# Mutational analysis of a minibinder for a nuclear transport factor 2 family protein

The target is a nuclear transport factor 2 family protein from a Chloroflexota bacterium.

Target sequence: MPLPVEDHLAILNLAYRYAQAFDFIQPDDYADCFTPDGVFDARPVGLFEGHDALRAFSAGAGTIGGDTGSRHWMGNPVIEGDGDEASMTTMLMMVNTGAASSTGVTGVYRDKLVKVDGEWKIKHRHLTFEEPPEGYEE

Starting binder sequence: GFREVMEIIVERIKELVKQGYSREETLEAVKELQEELEERGEPEVFSQQMLNFIVAIVMVEMSNR

The two are predicted to dock like this:
């Protein structure tokens, strides 16, 4: 029932490649983290379906110099799967670069993953943007 | 609240882009919008640096349609 250790490690590495490919504006590498029909759903901000849309999303996200100005900090992954299919829930904290780093947004990724030709890929990634809890003071 | 403000900002970006605003003009306008909403007691949803990113990705998503 649980995935082998090797699959867990490969899925974690996939998540890290996703983050670095996006943050350092590597459109081909970013899109390659997904299946050809893969989906990144981050509404209301955007919905990106397929490699052409995912590449354009990555290429358009940055400033001159190959950097978005933000870093994906991801933690607390919970990975479950069977055979060549898996799901992963990961907490996201986008951190702005700078001397006094600041949190941009927080969210939760809920992923559907598939193993294709020995490689794990994202089939569907859903990002839910989080709100401060009621009564939270800035 | 927070999600409502996020949706307002995203919708304003789309409106300004349809009106022919540049990326920089759109960014300035939504910075002002968020400041106005904060003055009315709404939460700050995006940092100033993050607004630059949000404007960029909303505009890219519009171009892919």
């Amino acid at each position: 029932m649980p995935l082998p250790v090797e699959d867990h490690l490969a899925i974690l590495n996939l998540a890290y490649r996703y983050a670095q490919a996006f943050d350092f504006i590597q459109p081909d590498d970013y899109a390659d983290c997904f299946t050809p029909d893969g989906v990144f759903d981050a509404r209301p901000v955007g919905l990106f379906e397929g490699h052409d849309a995912l590449r354009a999303f990555s290429a358009g996200a940055g400033t001159i110099g190959g950097d978005t100005g933000s870093r994906h900090w991801m933690g607390n992954p919970v990975i479950e799967g069977d055979g060549d299919e898996a799901s992963m829930t990961t907490m996201l904290m986008m951190v702005n670069t700078g001397a006094a780093s600041s949190t941009g947004v927080t969210g939760v990724y809920r992923d559907k993953l598939v193993k294709v030709d020995g490689e794990w890929k994202i089939k569907h990634r859903h990002l839910t943007f989080e709100e401060p809890p009621e009564g939270y003071e800035e | 609240g927070f999600r409502e403000v996020m949706e307002i900002i995203v919708e304003r970006i789309k409106e300004l882009v349809k009106q022919g605003y540049s990326r920089e003009e759109t960014l300035e306008a939504v910075k002002e919008l968020q400041e106005e909403l904060e003055e009315r007691g709404e939460p700050e949803v995006f940092s100033q640096q993050m607004l630059n990113f949000i404007v960029a990705i909303v505009m890219v998503e519009m171009s892919n349609r």

All structures are computer models, and all effects on binding are predicted by scoring them, not measured.

1. The first mutant of the binder carries Gln34→Arg in helix 2, with Gln49→Asp and Asn52→Arg in helix 3. Only Gln49 has a steady contact, with target Asn96. The set is predicted to be tolerated, ranking about level with the starting design, which remains the baseline. Neither arginine engages the target, and the shorter Asp49 just grazes target Asn96 and Ser102, so the interface changes little.

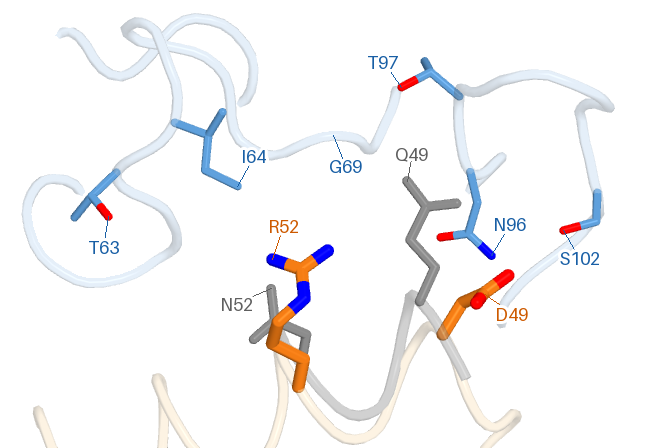
Gln49→Asp and Asn52→Arg near target Asn96 and Ser102, with old side chains gray, new ones orange and target residues blue. The close-ups each come from a single predicted structure, whose polar contacts are dashed; the discussion ignores those that don't recur across predictions.

2. Glu44→Thr and Phe46→Arg alter the loop before helix 3, and Ala56→Pro alters the helix itself. Glu44 is free of the target, Phe46 rests on target Val105, and Ala56 brushes target Gly60 and Ala61. The mutant ranks higher and becomes the baseline. The new side chains contribute little directly, with Arg46 only skimming target Tyr136, but the pose shifts. Binder Arg3 and Arg23 now hydrogen-bond to the target backbone at Arg43 and Gly60, and binder Ser47 to target Glu138. These bonds may outweigh the packing that binder Phe53 and Val60 give up.

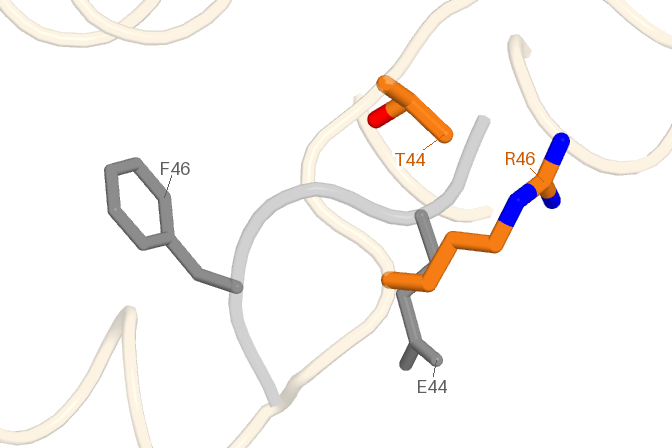
Phe46→Arg and Glu44→Thr, with the old binder laid onto the new pose and no target residue close enough to draw.

3. Ser47→Phe, Gln49→Lys and Met50→Tyr cluster at the start of helix 3. Ser47 and the Gln49 backbone hydrogen-bond to target Glu138, Gln49 also bonds to target Asn96, and Met50 lies against target Val105 and Phe129. The combination is expected to hurt. Lys49 and Tyr50 find the target backbone at Tyr136 and Glu130, but Phe47 has no steady partner. The new bonds probably fail to replace those lost to target Glu138 and Asn96.

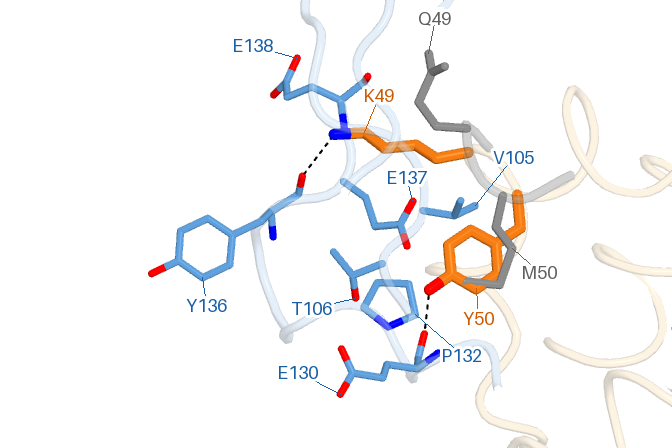
Met50→Tyr and Gln49→Lys beside target Val105, Glu130, Pro132 and Tyr136 to Glu138.

4. Gln48→Asn, Met50→Leu and Pro56→Ala all fall in helix 3. Gln48 holds target Glu138 through packing and a backbone hydrogen bond, Met50 spans target Val105 and Phe129, and Pro56 has no lasting contact. This mutant is inferior by the score. Asn48 disengages, Leu50 keeps only target Val105, and Ala56 hardly reaches target Gly60. Binder Arg3, Ser47 and Gln49 also lose hydrogen bonds, a plausible cost despite extra packing by binder Phe53.

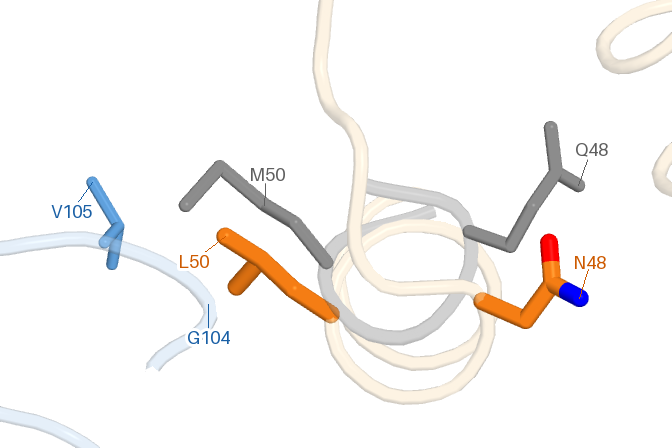
Met50→Leu and Gln48→Asn near target Gly104 and Val105, with the old binder laid onto the new pose.

5. Asn52→Arg, Ile57→Met and Asn64→Gln run along helix 3. Asn52 is unengaged, Ile57 sits against target Val45, Phe48 and Phe57, and Asn64 lightly touches target Phe48, Ala53 and Ala56. The mutations are predicted to stabilize the complex and are carried forward. Met57 keeps the isoleucine's partners and adds target Phe40, Ala42, Gly46 and Phe129, suggesting that a long, flexible side chain fills this hydrophobic pocket better. Gln64 settles against the residues that asparagine grazed and bonds to the target Ala53 backbone. Arg52 makes no steady contact.

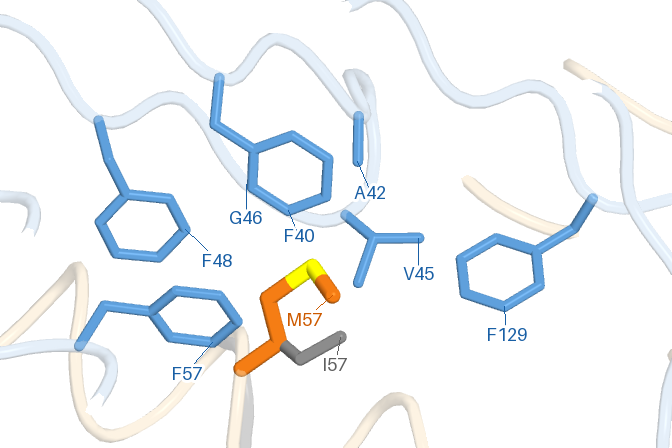
Ile57→Met among target Phe40, Ala42, Val45, Gly46, Phe48, Phe57 and Phe129.

6. Arg3→Tyr in helix 1 accompanies Ile54→Met and Glu61→Asp in helix 3. Arg3 now only skims target Pro44, and Ile54 contacts target Val45 and Phe129. Glu61 lies over target Gly46 and Phe48 and bonds to the backbone of Leu47 between them. The mutant is superior by the score and replaces the baseline. Tyr3 nestles against target Pro44 and Phe129 and hydrogen-bonds to the latter's backbone. Asp61 preserves the glutamate's contacts, while Met54 retains only target Val45. The tyrosine is a likely contributor, though it is not tested alone.

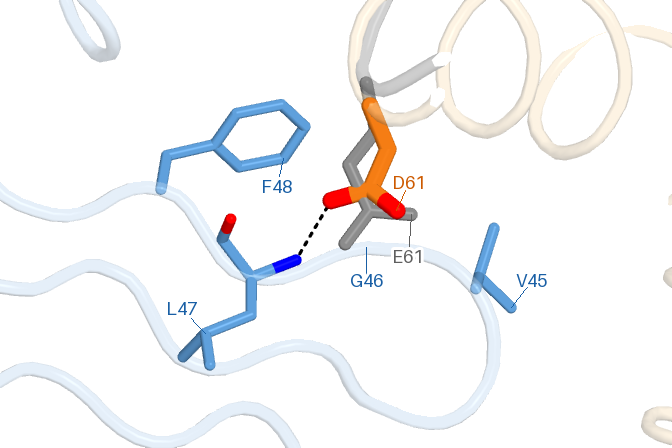
Glu61→Asp beside target Val45, Gly46, Leu47 and Phe48.

7. Met6→Val, Ser47→Asn and Asp61→Met affect separate patches. Met6, in helix 1, contacts target Pro44 and Phe129, while Ser47 bonds to target Glu138 and Asp61 to the target Leu47 backbone. The set is predicted to be severely damaging. The shorter Val6 misses target Phe129, and Asn47 turns to target Gly104 and Pro132. Met61 keeps its packing but lacks a carboxylate to accept the hydrogen bond. Any of these changes could contribute.

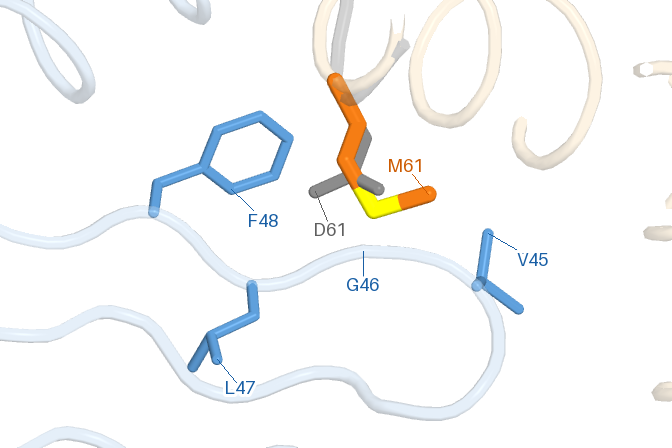
Asp61→Met beside target Val45 to Phe48.

8. Tyr3→Arg and Glu7→Asp in helix 1 are combined with Arg46→Val. Tyr3 engages target Pro44 and Phe129, Glu7 leans on target Pro44, and Arg46 has come to lie along target Pro132 and Glu134. The mutant ranks far lower. Arg3 loses target Phe129, Asp7 scarcely reaches target Pro44, and Val46 detaches. Binder Ser47 and Gln48 also release target Glu138, so helix 1 and the loop both appear to loosen.

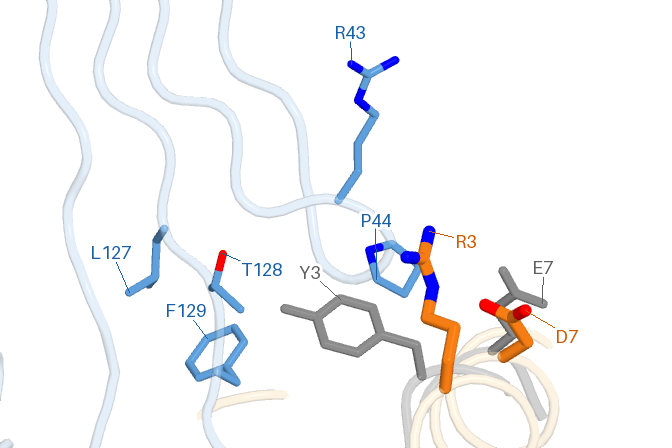
Tyr3→Arg and Glu7→Asp near target Arg43, Pro44 and Leu127 to Phe129.

9. Val45→Leu and Arg46→Pro in the loop join Gln49→Asp. Val45 grazes target Pro132, and Arg46 contacts target Pro132 and Glu134. Gln49 bonds to target Asn96, Ser102 and Glu138 and rests on Gly104 and Val105. The mutations are predicted to destabilize the complex strongly. Neither new loop residue holds the target. Asp49 keeps the bonds to target Asn96 and Ser102 but loses Val105 and Glu138. Since the first mutant tolerates Asp49, the loop changes or the altered pose may be responsible.

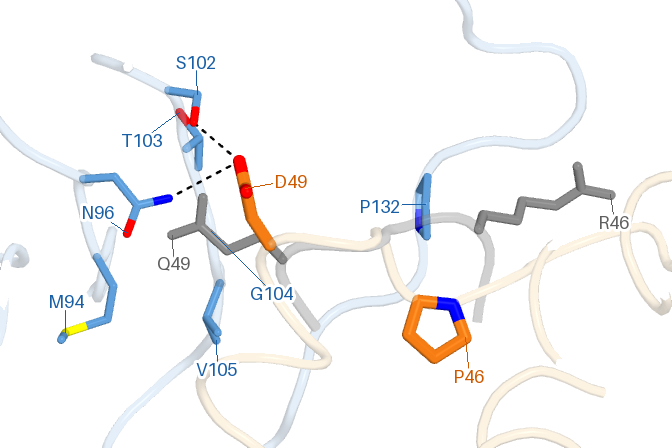
Gln49→Asp and Arg46→Pro with target Asn96, Ser102, Gly104, Val105 and Pro132.

10. Phe2→Glu and Val10→Ala in helix 1 come with Asp61→Gly. Phe2 covers target Phe129 to Pro132, Val10 meets target Val45, and Asp61 bonds to the target Leu47 backbone. The mutant is far inferior by the score. The model cannot place it reliably, so its contacts are unknown. Removing hydrophobic bulk and putting a negative charge near target Glu130 and Glu131 are both plausible causes.

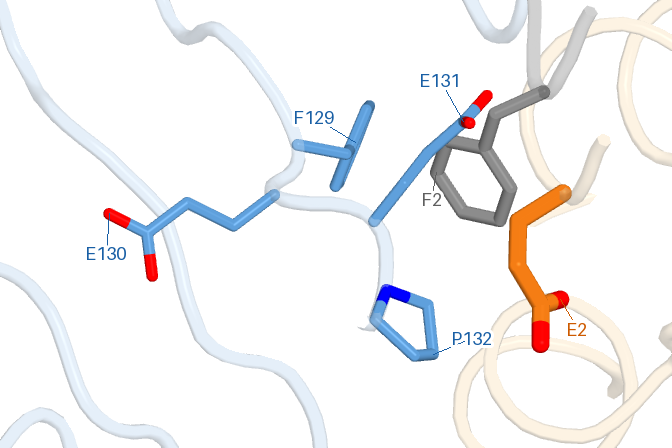
Phe2→Glu with target Phe129, Glu130, Glu131 and Pro132.

11. Phe2→Leu, Tyr3→Arg and Val10→Ser all lie in helix 1. The two aromatic residues share target Phe129, and Val10 contacts target Val45. These changes are expected to hurt greatly. Leu2 keeps only target Glu130 and Glu131, and Arg3 just brushes target Arg43 and Pro44. Ser10 trades its packing for a bond to the target Pro44 backbone, which apparently cannot offset the lost nonpolar contact.

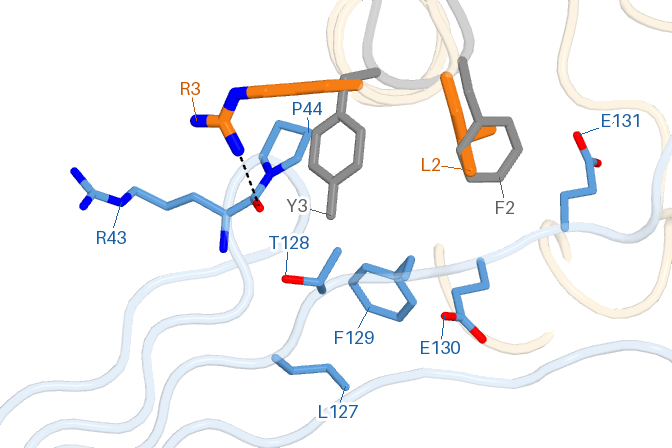
Phe2→Leu and Tyr3→Arg near target Arg43, Pro44 and Phe129 to Glu131.

12. The next mutant carries Tyr3→Val, Gln48→Asn and Asp61→Arg. The original residues hydrogen-bond to target Phe129, Glu138 and Leu47, respectively. It ranks far below the baseline. Asn48 preserves the glutamine's contacts here, but Val3 touches only target Pro44, and Arg61 bonds to that proline's backbone instead of Leu47. Suspicion therefore falls on binder positions 3 and 61.

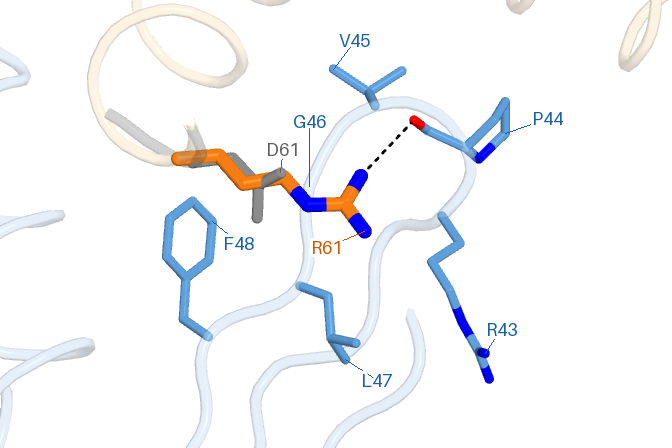
Asp61→Arg beside target Arg43 to Phe48.

13. Phe2→Asn is combined with Val45→Tyr and Arg52→Tyr. Phe2 covers target Phe129 to Pro132, whereas Val45 and Arg52 only graze target Pro132 and Asn96, respectively. The set is predicted to be highly damaging. Asn2 retains only target Glu131, neither tyrosine gains a firm contact, and binder Ser47 and Gln48 lose target Glu138. Aromatic rings at the periphery seem not to replace the one at position 2.

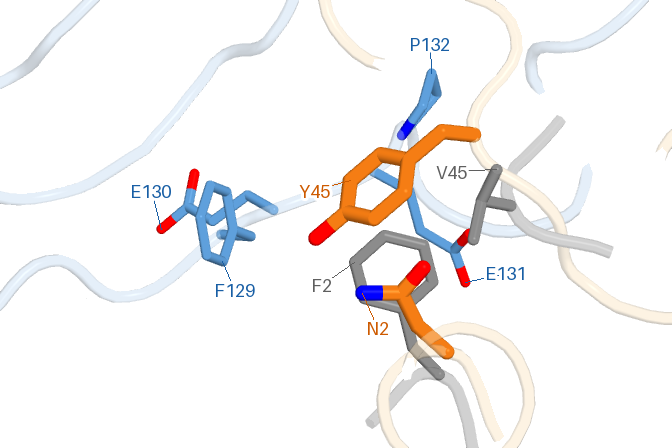
Phe2→Asn and Val45→Tyr near target Phe129 to Pro132.

14. Arg46→Pro, Ser47→Thr and Gln49→Asp reshape the entry to helix 3. Arg46 lies along target Pro132 and Glu134, Ser47 and Gln49 bond to target Glu138, and Gln49 also bonds to target Asn96 and Ser102. The mutant ranks lower. Pro46 disengages, Thr47 moves to target Tyr136, and Asp49 loses the glutamine's hydrogen bonds. Its carboxylate also sits near target Glu138, where repulsion may add to the cost.

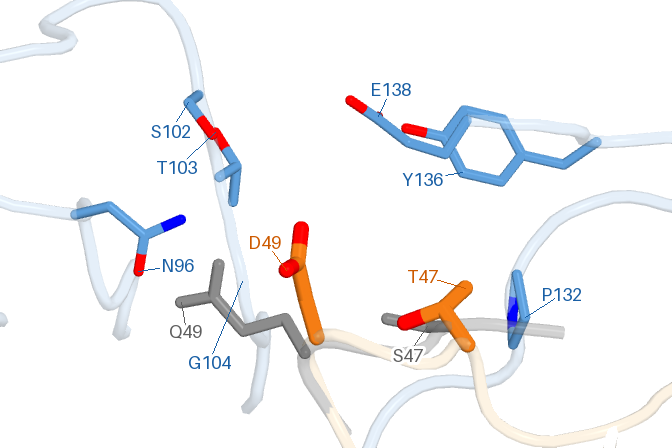
Gln49→Asp and Ser47→Thr with target Asn96, Ser102, Gly104, Tyr136 and Glu138.

15. Phe2→Leu and Gln49→Leu come with Arg65→Phe at the binder's C-terminus. Phe2 covers target Phe129 to Pro132, Gln49 bonds to target Asn96, Ser102 and Glu138, and Arg65 bonds to the target Leu47 backbone. The mutations are predicted to destabilize the complex markedly. Leu2 loses target Pro132, and Phe65 finds no partner. Leu49 rests against target Met94, Val95 and Val105, but this packing seems a poor exchange for the lost hydrogen bonds.

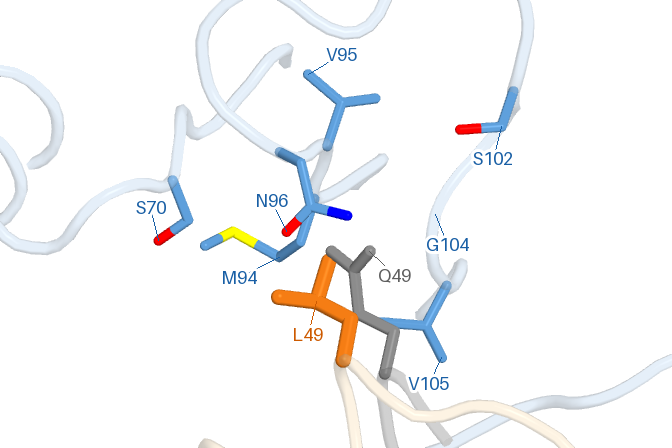
Gln49→Leu among target Met94, Val95, Asn96, Ser102 and Val105.

16. This mutant carries Phe2→Tyr, Arg52→Tyr and Asp61→Glu. Phe2 spans target Phe129 to Pro132, Arg52 skims target Asn96, and Asp61 bonds to the target Leu47 backbone. It is inferior by the score. Glu61 keeps the aspartate's contacts and Tyr52 is unengaged, but Tyr2 loses target Phe129. That loss may matter, although the small contact changes offer no firm explanation.

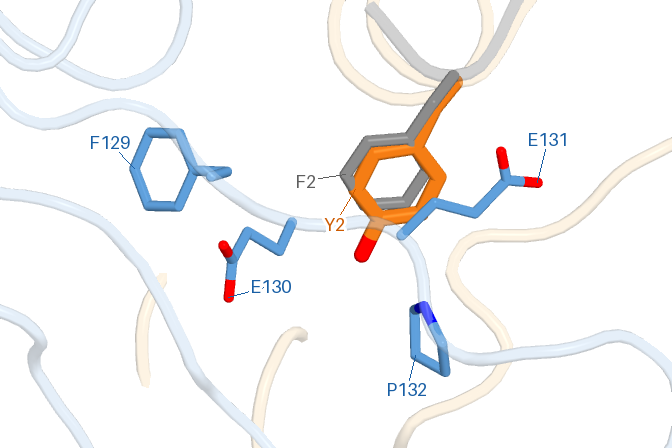
Phe2→Tyr beside target Phe129 to Pro132.

17. Val10→Ser and Arg65→Asp accompany Phe53→His in helix 3. Val10 contacts target Val45, Phe53 contacts target Met94, and Arg65 bonds to the target Leu47 backbone. The set is expected to hurt. His53 keeps target Met94 and adds Val105, but Ser10 only brushes the surface and Asp65 loses the bond. Those losses, or the more polar ring at position 53, could account for the result.

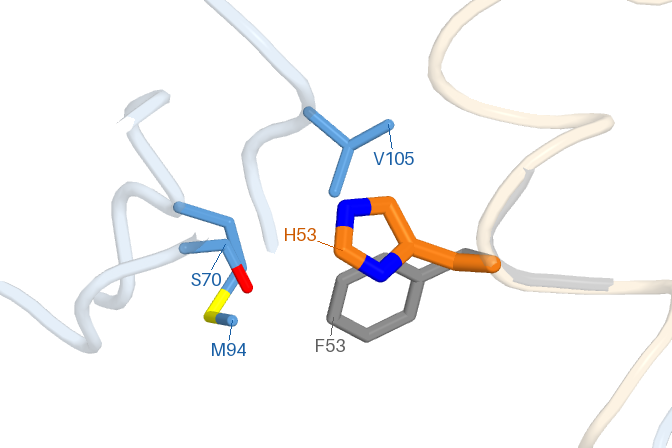
Phe53→His near target Ser70, Met94 and Val105.

The best design overall is mutant 6, which accumulates the mutations of mutants 2, 5 and 6. It ranks far above the starting design, and its interface is predicted with confidence.

Final binder sequence: GFYEVMEIIVERIKELVKQGYSREETLEAVKELQEELEERGEPTVRSQQMLRFMVPMVMVDMSQR

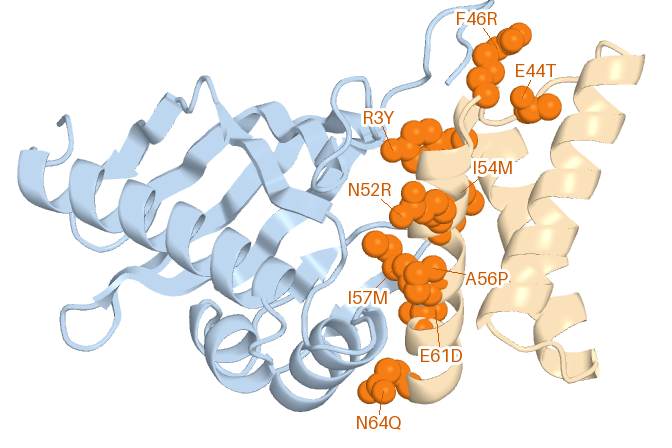
The final complex, with the target pale blue, the binder pale orange and side chains that differ from the start as orange spheres.

Because mutations are always tested in groups, preferences at single positions are inferences. The predictions favor hydrophobic coverage of target Pro44, Val45 and Phe129 to Pro132 by binder helix 1, using Phe2, Tyr3, Met6 and Val10. In helix 3, they favor a flexible methionine at 57 against target Val45, Phe48 and Phe57, supported by nonpolar residues at 50, 53, 54, 58 and 60.

Around this core, the predictions favor well-placed polar groups: binder Ser47 and the backbone at 48 and 49 for target Glu138, and the Gln49 side chain for target Asn96 and Ser102. A carboxylate at binder position 61 and an arginine at 65 suit the target Leu47 backbone, and the long Arg46 reaches target Pro132 and Glu134. The models argue against shrinking the hydrophobic residues of helix 1, replacing hydrogen-bonding side chains with nonpolar ones, and placing negative charge close to the target's glutamate-rich tail.